Maturing a Nanobody Against the Protein ApaG, One Step at a Time

The surface that this nanobody covers has two characters. Its middle is made of strands that offer mostly greasy side chains and exposed backbone, and along one side runs a loop crowded with negative charge. The target is the protein ApaG from Oceanospirillales, and the binder is a nanobody (VHH), which grips it mainly with its three variable loops, CDR1, CDR2 and CDR3. Every structure and every binding effect described here is computed, not measured in a laboratory.

Target sequence: MTDTCPHPVKIDVVTEYLPHESEPNESEFVFRYTITITNESNQTIKLLSRHWIITDGENQVEHIQGDGVVGQQPSIAPGTSYTYSSGCILPTPVGSMYGSYQMQAKDGQLFNAPITPFTLAVPNIVH

Starting nanobody sequence: EVQLVESGGGLVQAGGSLRLSCVASGITFSFKYAAWYRQPPGNERDWVATIRIKSTDYADSVKGRFTVSRDNAKNTLYLQMNSLEPEDTATYYCWDLIDMIWGQGTLVTVSS

The two are predicted to dock like this:
Amino acid sequence: MTDTCPHPVKIDVVTEYLPHESEPNESEFVFRYTITITNESNQTIKLLSRHWIITDGENQVEHIQGDGVVGQQPSIAPGTSYTYSSGCILPTPVGSMYGSYQMQAKDGQLFNAPITPFTLAVPNIVH
Amino acid sequence: EVQLVESGGGLVQAGGSLRLSCVASGITFSFKYAAWYRQPPGNERDWVATIRIKSTDYADSVKGRFTVSRDNAKNTLYLQMNSLEPEDTATYYCWDLIDMIWGQGTLVTVSS
């Protein structure tokens, strides 16, 4: 059981820099991230909590742990997806996030769905 | 459970002052981008103030009278409201970027 995930979950992330919410002259860079969680298993799963590890452009690390996401603990039926957006403010124009969701399968089994690292960055250059 | 709980509302005479508090619980990280909003009776929720890492912004109607601040050690956001007017009567809500959630609100009533 070392390489097999009995509760396969796909996690897709889209990020967006929010210039109107940011204050670059004060080193305040705001981003939105939109997460789509797809339940690829044959059982309903429930998102219980999340853990984020956030690294800024000066390698300062912060952890965020809390119940649910956006005030919800959604149940996701087999073959369906749940999408939400949330935000992050960094003191640098670039950083990264990764983490996990703690999930519960219908049989009560707890498992973690990892979130692979993704970049938060102010678009540079000619845009 | 991640929660934002507002307190400090009440009845106050015009010209008076109140300090509202918003305590975050169920999360290991405190306010870095947060806001106060208010909902007057029978109206939509209006933006009042935003606090970021280093900067703050205020709605024109409250500038010079209201001050937003935070205490990292207490995981608490504050709204100091001075020179209150009857038009400031509303339910006041805090909002946090990290979870994009609202508190349940605290009622402020300003009598003439």
């Amino acid at each position: 059981m070392t390489d097999t995930c009995p509760h396969p979950v796909k996690i897709d992330v889209v990020t967006e820099y929010l210039p109107h919410e940011s204050e670059p002259n004060e080193s305040e860079f705001v981003f939105r991230y939109t997460i789509t969680i797809t339940n690829e298993s044959n059982q309903t799963i429930k998102l219980l909590s999340r853990h984020w590890i956030i690294t800024d452009g000066e390698n300062q690390v912060e952890h965020i742990q809390g119940d649910g996401v956006v005030g919800q603990q959604p149940s996701i039926a087999p073959g369906t997806s749940y999408t939400y957006s949330s935000g992050c403010i960094l003191p640098t124009p670039v950083g990264s996030m990764y983490g996990s969701y703690q999930m519960q399968a219908k049989d009560g089994q707890l498992f973690n769905a990892p979130i692979t690292p993704f970049t938060l960055a102010v678009p540079n250059i000619v845009h | 459970e991640v929660q934002l709980v507002e307190s400090g509302g009440g009845l106050v005479q015009a010209g008076g002052s109140l300090r509202l508090s918003c305590v975050a619980s169920g999360i290991t990280f405190s306010f870095k981008y947060a806001a106060w909003y208010r909902q007057p009776p029978g109206n939509e929720r209006d933006w009042v103030a935003t606090i970021r890492i280093k900067s703050t912004d205020y709605a024109d109607s409250v500038k010079g009278r209201f001050t937003v601040s935070r205490d990292n050690a207490k995981n608490t956001l504050y709204l100091q409201m001075n020179s209150l007017e009857p038009e400031d009567t509303a339910t006041y809500y805090c909002w946090d970027l990290i979870d994009m959630i609202w508190g349940q609100g605290t009622l402020v009533t300003v009598s003439s």

Residues are numbered one after another along each chain, not by an antibody scheme. On the target, the acidic side is Glu21, Glu23, Glu26 and Glu28, the greasy middle includes Val30, Ile64, Ile89 and Leu90, and Arg50 is a lone positive charge. In the starting model, CDR2 lies along the acidic side, CDR3 sits over the strand from Ser86 to Cys88, and CDR1 reaches both Glu21 and the strand from Glu62 to Asp67. Each step below tries mutations on the running best, which changes only when a variant is predicted to bind better.

Step 1 is K54R+I98M. The binder's Lys54, in CDR2, packs against the target's Glu26, while its backbone hydrogen-bonds to Glu28. Ile98, in CDR3, packs on the target's Ile64, and its backbone bonds to Ser86. Binding-wise, the K54R+I98M variant is predicted to be improved, so it becomes the running best. Arg54 now hydrogen-bonds through its side chain to the backbone of Glu26 and Ser27, and Met98 keeps the contacts of Ile98. Arginine's extra hydrogen-bonding capacity may help, though the two mutations are not tested apart.

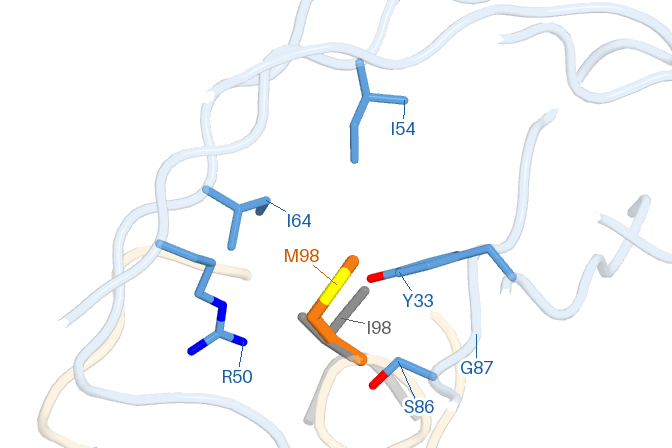
I98M in close-up, with the old side chain gray, the new one orange and the target's residues, including Ile64, Ser86 and Gly87, blue. Here and below, any dashes link polar atoms that lie close in one sampled model; the text counts only contacts that most of the models share.

Step 2 is Y33A+L97S. Tyr33, in CDR1, packs on the target's Glu21, Val30 and Ile89. Leu97, in CDR3, packs on Gly87 and Cys88 and pairs backbone to backbone with Gly87. Under Y33A+L97S, predicted affinity for the target goes down sharply, and the running best stands. Ala33 only grazes Ile89, and Ser97 makes only slight contact with Glu21 and Gly87. Two large side chains give way to small ones, which probably leaves the greasy middle poorly covered.

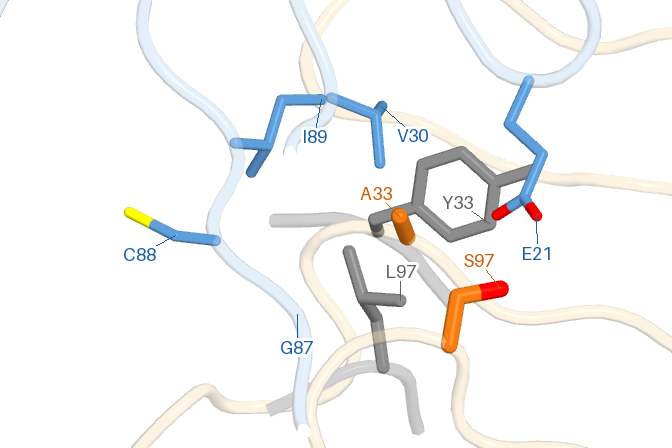
Y33A and L97S in close-up, beside the target's Glu21, Val30, Gly87, Cys88 and Ile89.

Step 3 is R54N+S55K, two neighbors in CDR2. Arg54 holds the backbone of the target's Glu26 and Ser27 with its side chain and Glu28 with its backbone. Ser55 hydrogen-bonds to Glu28 through both side chain and backbone. Versus the running best, R54N+S55K is predicted to bind far worse, and it is set aside. Asn54 loses the bond to Ser27, while Lys55 forms a salt bridge with Glu23. The new charge pairing evidently does not make up for the rest, perhaps because the shorter, neutral Asn54 suits this acidic side less well.

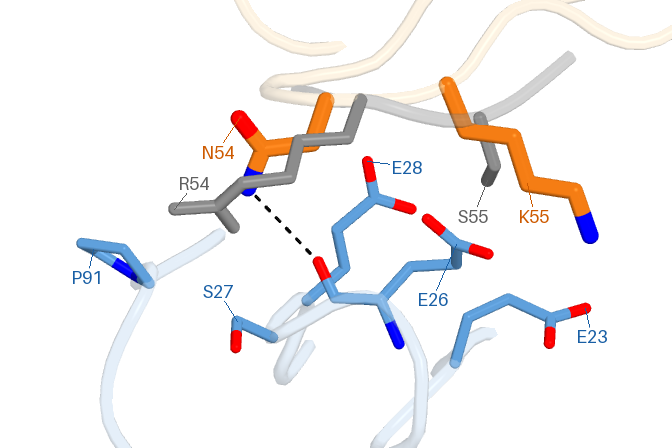
R54N and S55K in close-up, beside the target's Glu23, Glu26, Ser27, Glu28 and Pro91.

Step 4 is F29Y+S55G. Phe29, in CDR1, packs on the target's Ile64, and Ser55 has its double hold on Glu28. Binding-wise, the F29Y+S55G variant is predicted to be impaired, and the running best carries on unchanged. Tyr29 keeps no steady contact with the target, and Gly55 has little more than a brush with Glu28. Glycine has no side chain with which to hydrogen-bond, which may be part of the loss; the share due to Tyr29 is unknown.

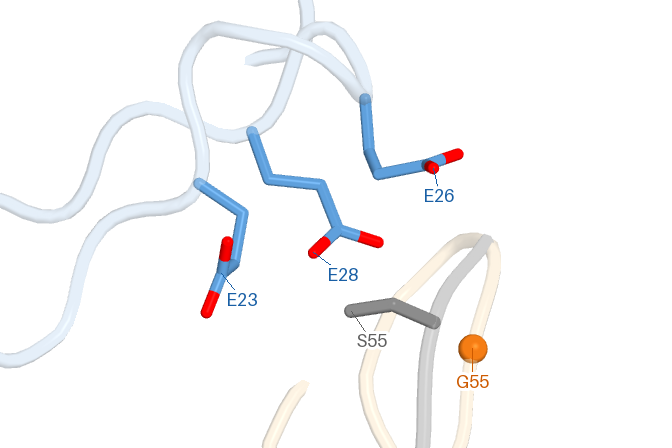
S55G in close-up, beside the target's Glu23, Glu26 and Glu28.

Step 5 is K32R+S55R. Lys32, in CDR1, forms a salt bridge with the target's Glu62, and Ser55 bonds to Glu28 as before. Under K32R+S55R, predicted affinity for the target goes down, again by a large margin, and neither mutation is kept. Yet Arg32 keeps the salt bridge to Glu62, and Arg55 gains one with Glu28 while packing on Glu23 and Glu26. Nearby, the binder's Arg52 loses its hold on the backbone of Glu21 and its packing on Ile89. A bulky, charged residue at 55 may disturb its neighbors more than its own contacts repay.

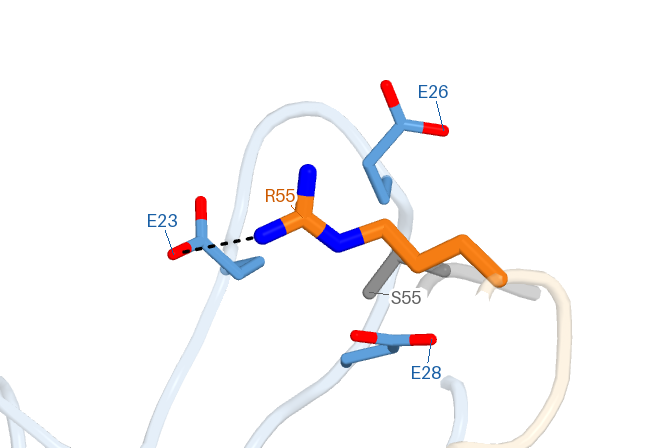
S55R in close-up, beside the target's Glu23, Glu26 and Glu28.

Step 6 is K32P+R54G. Lys32 makes the salt bridge to the target's Glu62, and Arg54 bonds to the backbone of Glu26 and Ser27 and to Glu28. Versus the running best, K32P+R54G is predicted to bind far worse, and it goes no further. The model offers no placement reliable enough to read new contacts from. Both mutations remove a positive charge that faces acidic residues, which is a plausible cause.

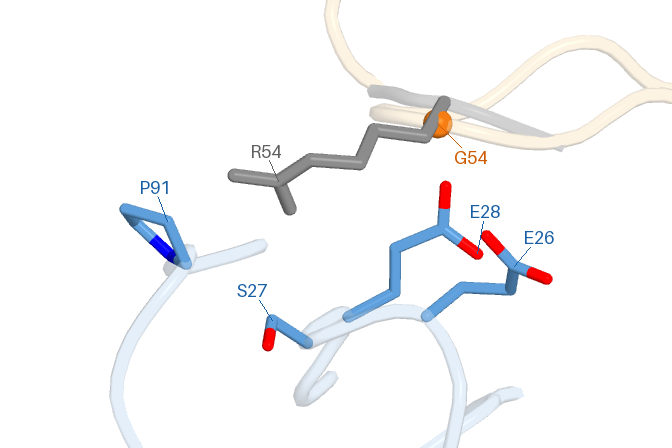
R54G, with the variant laid onto the earlier design's pose, beside the target's Glu26, Ser27, Glu28 and Pro91.

Step 7 is I27G+I53N. Ile27, in CDR1, packs on the target's Ile64. Ile53, in CDR2, packs on Glu28, Ile89, Leu90 and Pro91, and its backbone bonds to Glu28. Binding-wise, the I27G+I53N variant is predicted to be severely impaired, and the running best is retained. No dependable pose emerges, so the new contacts cannot be described. Two greasy side chains that rest on greasy target residues are gone, and that likely matters, though their shares cannot be separated.

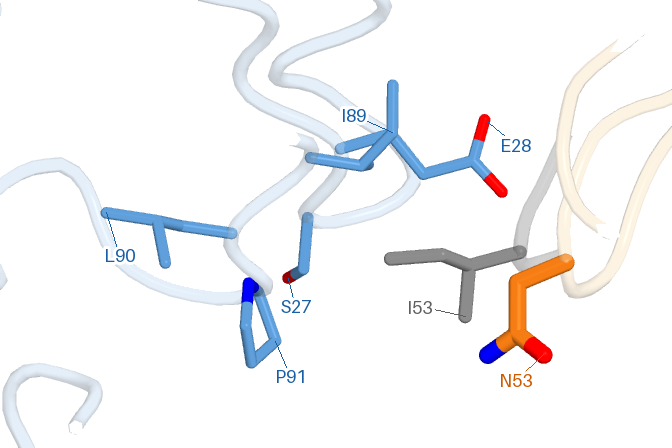
I53N in close-up, beside the target's Ser27, Glu28, Ile89, Leu90 and Pro91.

Step 8 is S30P+S55A. Ser30, in CDR1, makes only marginal contact with the target's Glu62, whereas Ser55 is bonded to Glu28. Under S30P+S55A, predicted affinity for the target goes down by a wide margin, and the variant is dropped. Pro30 has no lasting contact, and Ala55 merely skims Glu28. Alanine cannot make the side-chain hydrogen bond that serine makes, which may explain some of the loss; how much comes from Pro30 is open.

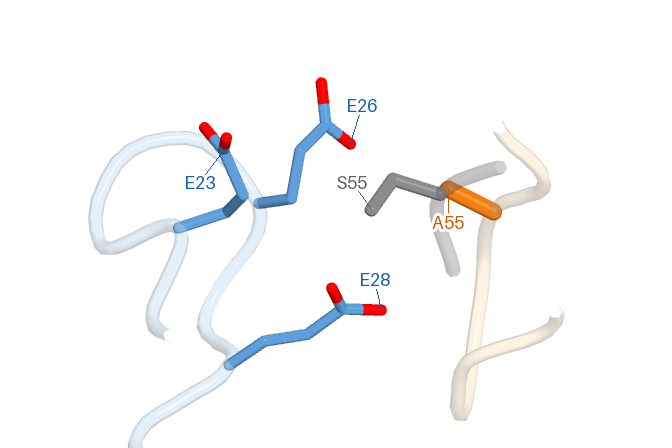
S55A in close-up, beside the target's Glu23, Glu26 and Glu28.

Step 9 is R52N+D99F. Arg52, in CDR2, hydrogen-bonds to the backbone of the target's Glu21 and packs on Glu23, Glu28 and Ile89. Asp99, in CDR3, forms a salt bridge with Arg50. Versus the running best, R52N+D99F is predicted to bind much worse, so both original residues stay. The predicted pose is too uncertain to interpret. Each mutation takes away a charge that faces its opposite on the target, a likely reason for the drop.

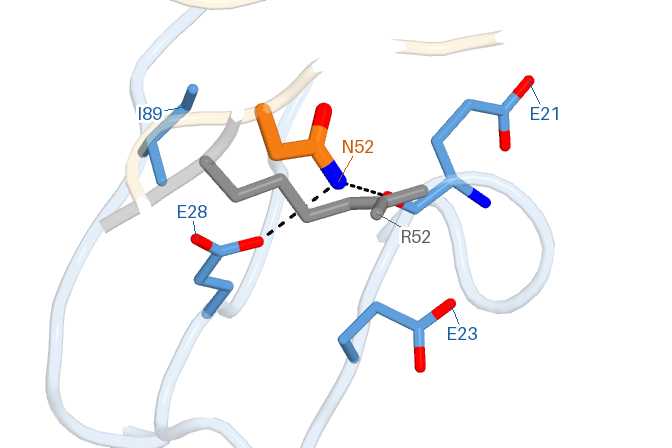
R52N in close-up, beside the target's Glu21, Glu23, Glu28 and Ile89.

Step 10 is S55F+L97F. Ser55 hydrogen-bonds to the target's Glu28, and Leu97 packs on Gly87 and Cys88 while pairing with the backbone of Gly87. Binding-wise, the S55F+L97F variant is predicted to be impaired, and it does not replace the running best. Phe55 packs on Glu23, Glu26 and Glu28, and Phe97 spreads over Leu18, Val30, Gly87 and Ile89. The greasy Phe55 among acidic residues looks like the poorer match of the two, but this step alone cannot show it.

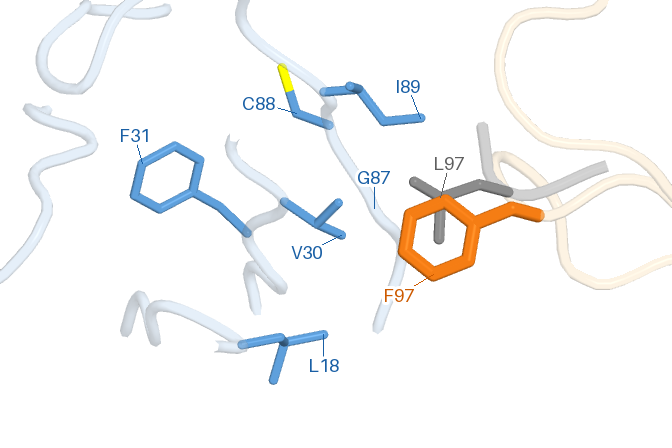
L97F in close-up, beside the target's Leu18, Val30, Phe31, Gly87, Cys88 and Ile89.

Step 11 is Y33H+I101Y. Tyr33 packs on the target's Glu21, Val30 and Ile89, and Ile101, near the end of CDR3, packs on Val70. Under Y33H+I101Y, predicted affinity for the target goes down heavily, and the running best holds its place. The model does not settle on a believable pose. Histidine is smaller and more polar than tyrosine, so it may cover Val30 and Ile89 less well, but the effect of Tyr101 is mixed in.

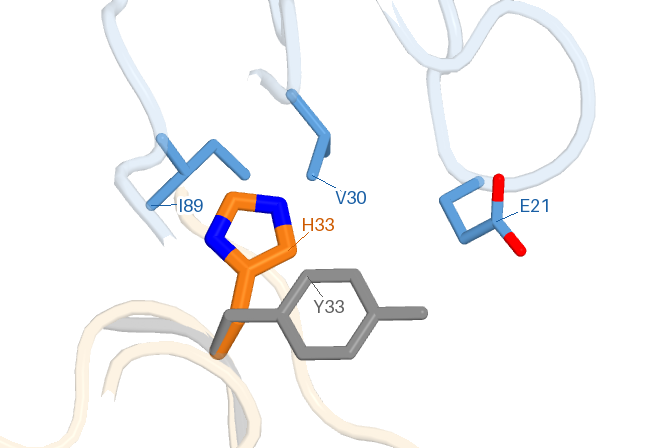
Y33H, with the variant laid onto the earlier design's pose, beside the target's Glu21, Val30 and Ile89.

Step 12 is S30H+D57K. Ser30 scarcely meets the target's Glu62, and Asp57, in CDR2, has no steady contact in the running best. Versus the running best, S30H+D57K is predicted to bind about equally well, and with no gain it is not adopted. His30 touches Glu62 as lightly as Ser30 did, while Lys57 forms a salt bridge with Glu23. The contacts do not explain why this added charge pair brings no benefit.

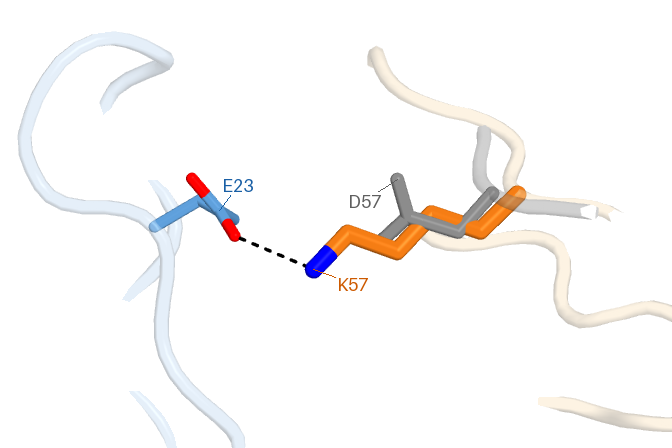
D57K in close-up, beside the target's Glu23.

Step 13 is R52I+R54Y. Arg52 bonds to the backbone of the target's Glu21 and packs on Glu23, Glu28 and Ile89, and Arg54 bonds to the backbone of Glu26 and Ser27. Binding-wise, the R52I+R54Y variant is predicted to be badly impaired, and the running best remains. Again there is no pose firm enough to read. Two positive charges vanish from beside the acidic loop, which fits the loss.

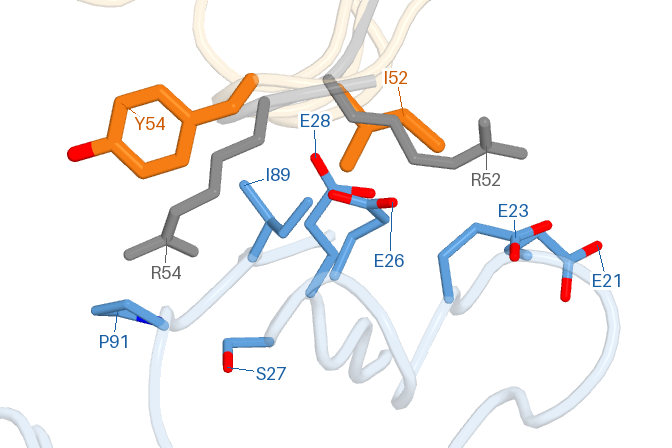
R52I and R54Y, with the variant laid onto the earlier design's pose, beside target residues including Glu21, Glu23, Glu26, Glu28 and Ile89.

Step 14 is R54K+I101L. Arg54 reaches the backbone of the target's Glu26 and Ser27, and Ile101 packs on Val70. Under R54K+I101L, predicted affinity for the target holds steady, and the running best is left as it is. Lys54 keeps only the backbone bond to Glu28, and Leu101 lightly touches Val70 and Gly71. Both mutations are conservative, one preserving charge and the other greasiness, which may be why so little changes.

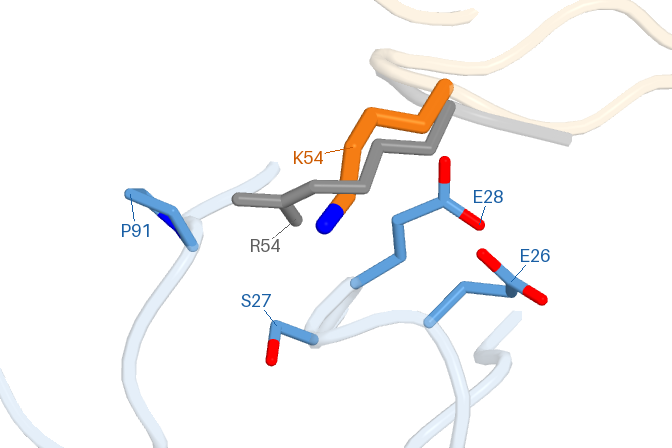
R54K in close-up, beside the target's Glu26, Ser27, Glu28 and Pro91.

Step 15 is G26S+D99Q. Gly26, in CDR1, pairs backbone to backbone with the target's Asp67, and Asp99 forms the salt bridge with Arg50. Versus the running best, G26S+D99Q is predicted to bind far worse, and it is rejected. The prediction yields no trustworthy pose. Glutamine is polar but uncharged, so it cannot form a salt bridge with Arg50; that probably contributes, alongside whatever Ser26 does.

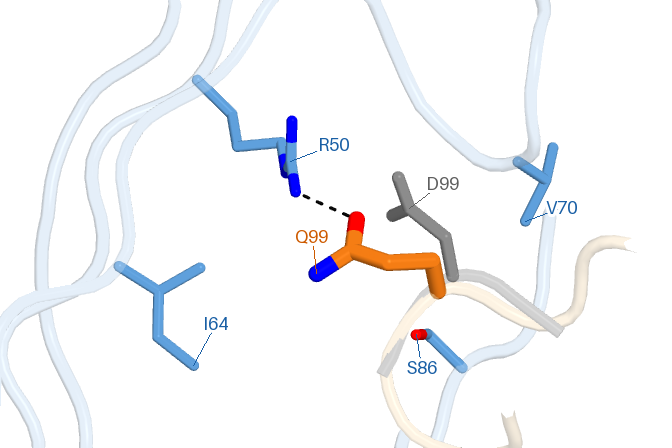
D99Q in close-up, beside the target's Arg50, Ile64, Val70 and Ser86.

Step 16 is T28Y+I101V. Thr28, in CDR1, bonds to the backbone of the target's Gln65 through both its side chain and its own backbone, and Ile101 packs on Val70. Binding-wise, the T28Y+I101V variant is predicted to be impaired, and the running best is kept. Tyr28 packs on His63 and Ile64 but loses both bonds to Gln65, and Val101 just reaches Gly71. The lost hydrogen bonds may outweigh the added packing.

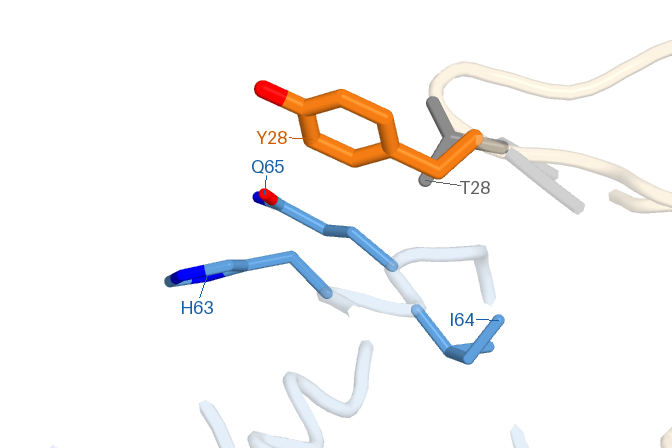
T28Y in close-up, beside the target's His63, Ile64 and Gln65.

Step 17 is K32Q+L97F. Lys32 forms the salt bridge with the target's Glu62, and Leu97 packs on Gly87 and Cys88 and pairs with the backbone of Gly87. Under K32Q+L97F, predicted affinity for the target goes up, and the variant becomes the running best. Gln32 has only slight contact with Ile89, while Phe97 packs on Val30, Gly87 and Cys88. Tyr33 also gains a hydrogen bond to Glu21. The larger aromatic ring probably covers more of the greasy middle, although the two mutations are not separated.

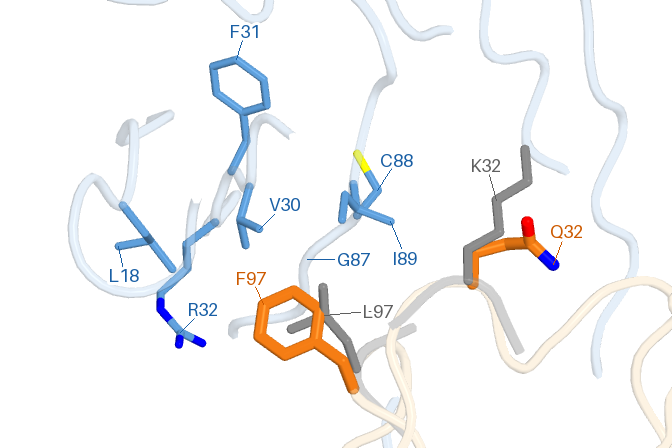
K32Q and L97F in close-up, beside target residues including Leu18, Val30, Gly87, Cys88 and Ile89.

Step 18 is F29T+Y33L. Phe29 packs on the target's Glu62 and Ile64, and Tyr33 packs on Val30 and Ile89 while hydrogen-bonding to Glu21. Versus the running best, F29T+Y33L is predicted to bind far worse, and the design reverts to Phe29 and Tyr33. Thr29 finds no stable contact, and Leu33 packs on Val30 alone. Leucine is greasy but cannot hydrogen-bond to Glu21 as tyrosine does, and threonine is much smaller than phenylalanine; either could account for the loss.

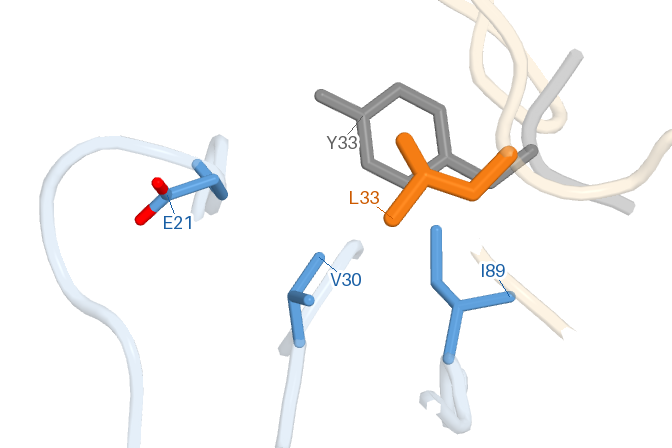
Y33L in close-up, beside the target's Glu21, Val30 and Ile89.

Step 19 is R52K+M100N. Arg52 bonds to the backbone of the target's Glu21 and packs on Glu28 and Ile89, and Met100, in CDR3, touches the target's Arg32 and Ser85 only faintly. Binding-wise, the R52K+M100N variant is predicted to be improved, and it is carried forward. Lys52 reproduces the contacts of Arg52, and Asn100 has no steady contact. Asp99 next door gains a hydrogen bond to Ser86. The contacts at the two mutated positions do not themselves explain the gain.

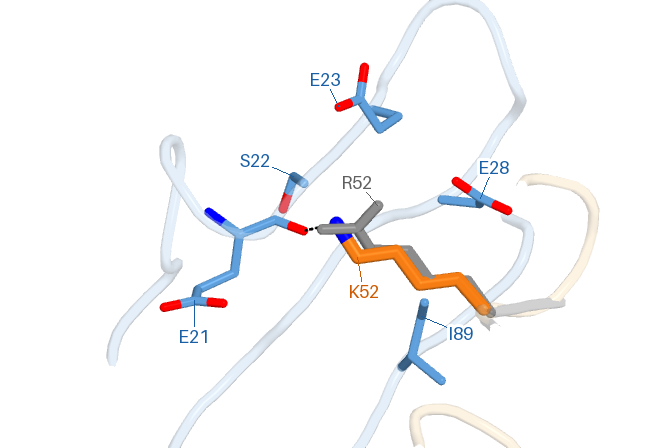
R52K in close-up, beside the target's Glu21, Ser22, Glu23, Glu28 and Ile89.

That is the last step, and its variant is the overall best. It differs from the start by K32Q, R52K, K54R, L97F, I98M and M100N, and its predicted binding is far better than that of the starting nanobody.

Final nanobody sequence: EVQLVESGGGLVQAGGSLRLSCVASGITFSFQYAAWYRQPPGNERDWVATIKIRSTDYADSVKGRFTVSRDNAKNTLYLQMNSLEPEDTATYYCWDFMDNIWGQGTLVTVSS

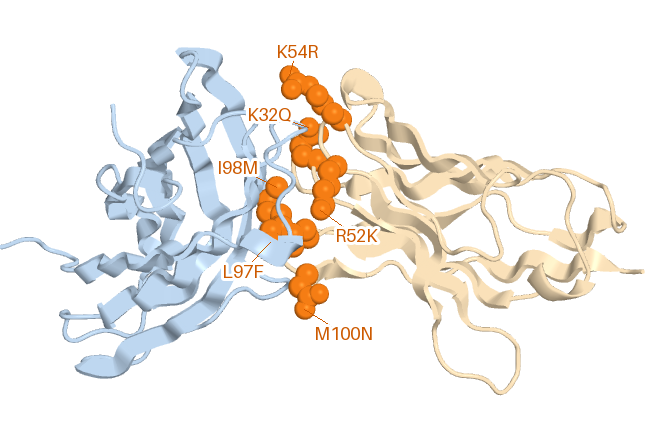
The whole final complex, with the target pale blue, the binder pale orange and the side chains that differ from the start shown as orange spheres.

What does this target want from a binder? Since the mutations always come in pairs, each lesson is a leaning of the predictions, not proof about a single residue.

Over the greasy middle, the predictions favor large side chains. Tyr33 looks central: alanine, histidine and leucine there all accompany large losses, and tyrosine offers both a ring for Val30 and Ile89 and a hydrogen bond to Glu21. Position 97 appears to suit phenylalanine, which loses beside S55F but wins beside K32Q; serine fares badly. Phe29, Ile27 and Ile53 also seem worth keeping as greasy contacts.

Along the acidic side, positions 52 and 54 favor a positive charge. Lysine and arginine both serve at each, while every neutral replacement tried comes with a large loss. More positive charge is not automatically better, however: D57K gains a salt bridge without a predicted benefit, and lysine or arginine at 55 accompanies large losses. Ser55, small and able to hydrogen-bond to Glu28, outlasts all five replacements tried.

Asp99 should stay negative to face the target's Arg50, since phenylalanine and glutamine both coincide with large losses. By contrast, the salt bridge from Lys32 to Glu62 seems dispensable, because the best design does without it, though proline at 32 is best avoided. Gly26 and Thr28, which bond to the strand carrying Gln65 and Asp67, are safest left alone. Position 101 tolerates leucine in one pairing, but no replacement there brings a gain.

In short, the predictions favor a broad aromatic center, a modest positive charge at 52 and 54, a small polar residue at 55 and a negative charge at 99. They warn against shrinking the center, neutralizing those charges or crowding position 55.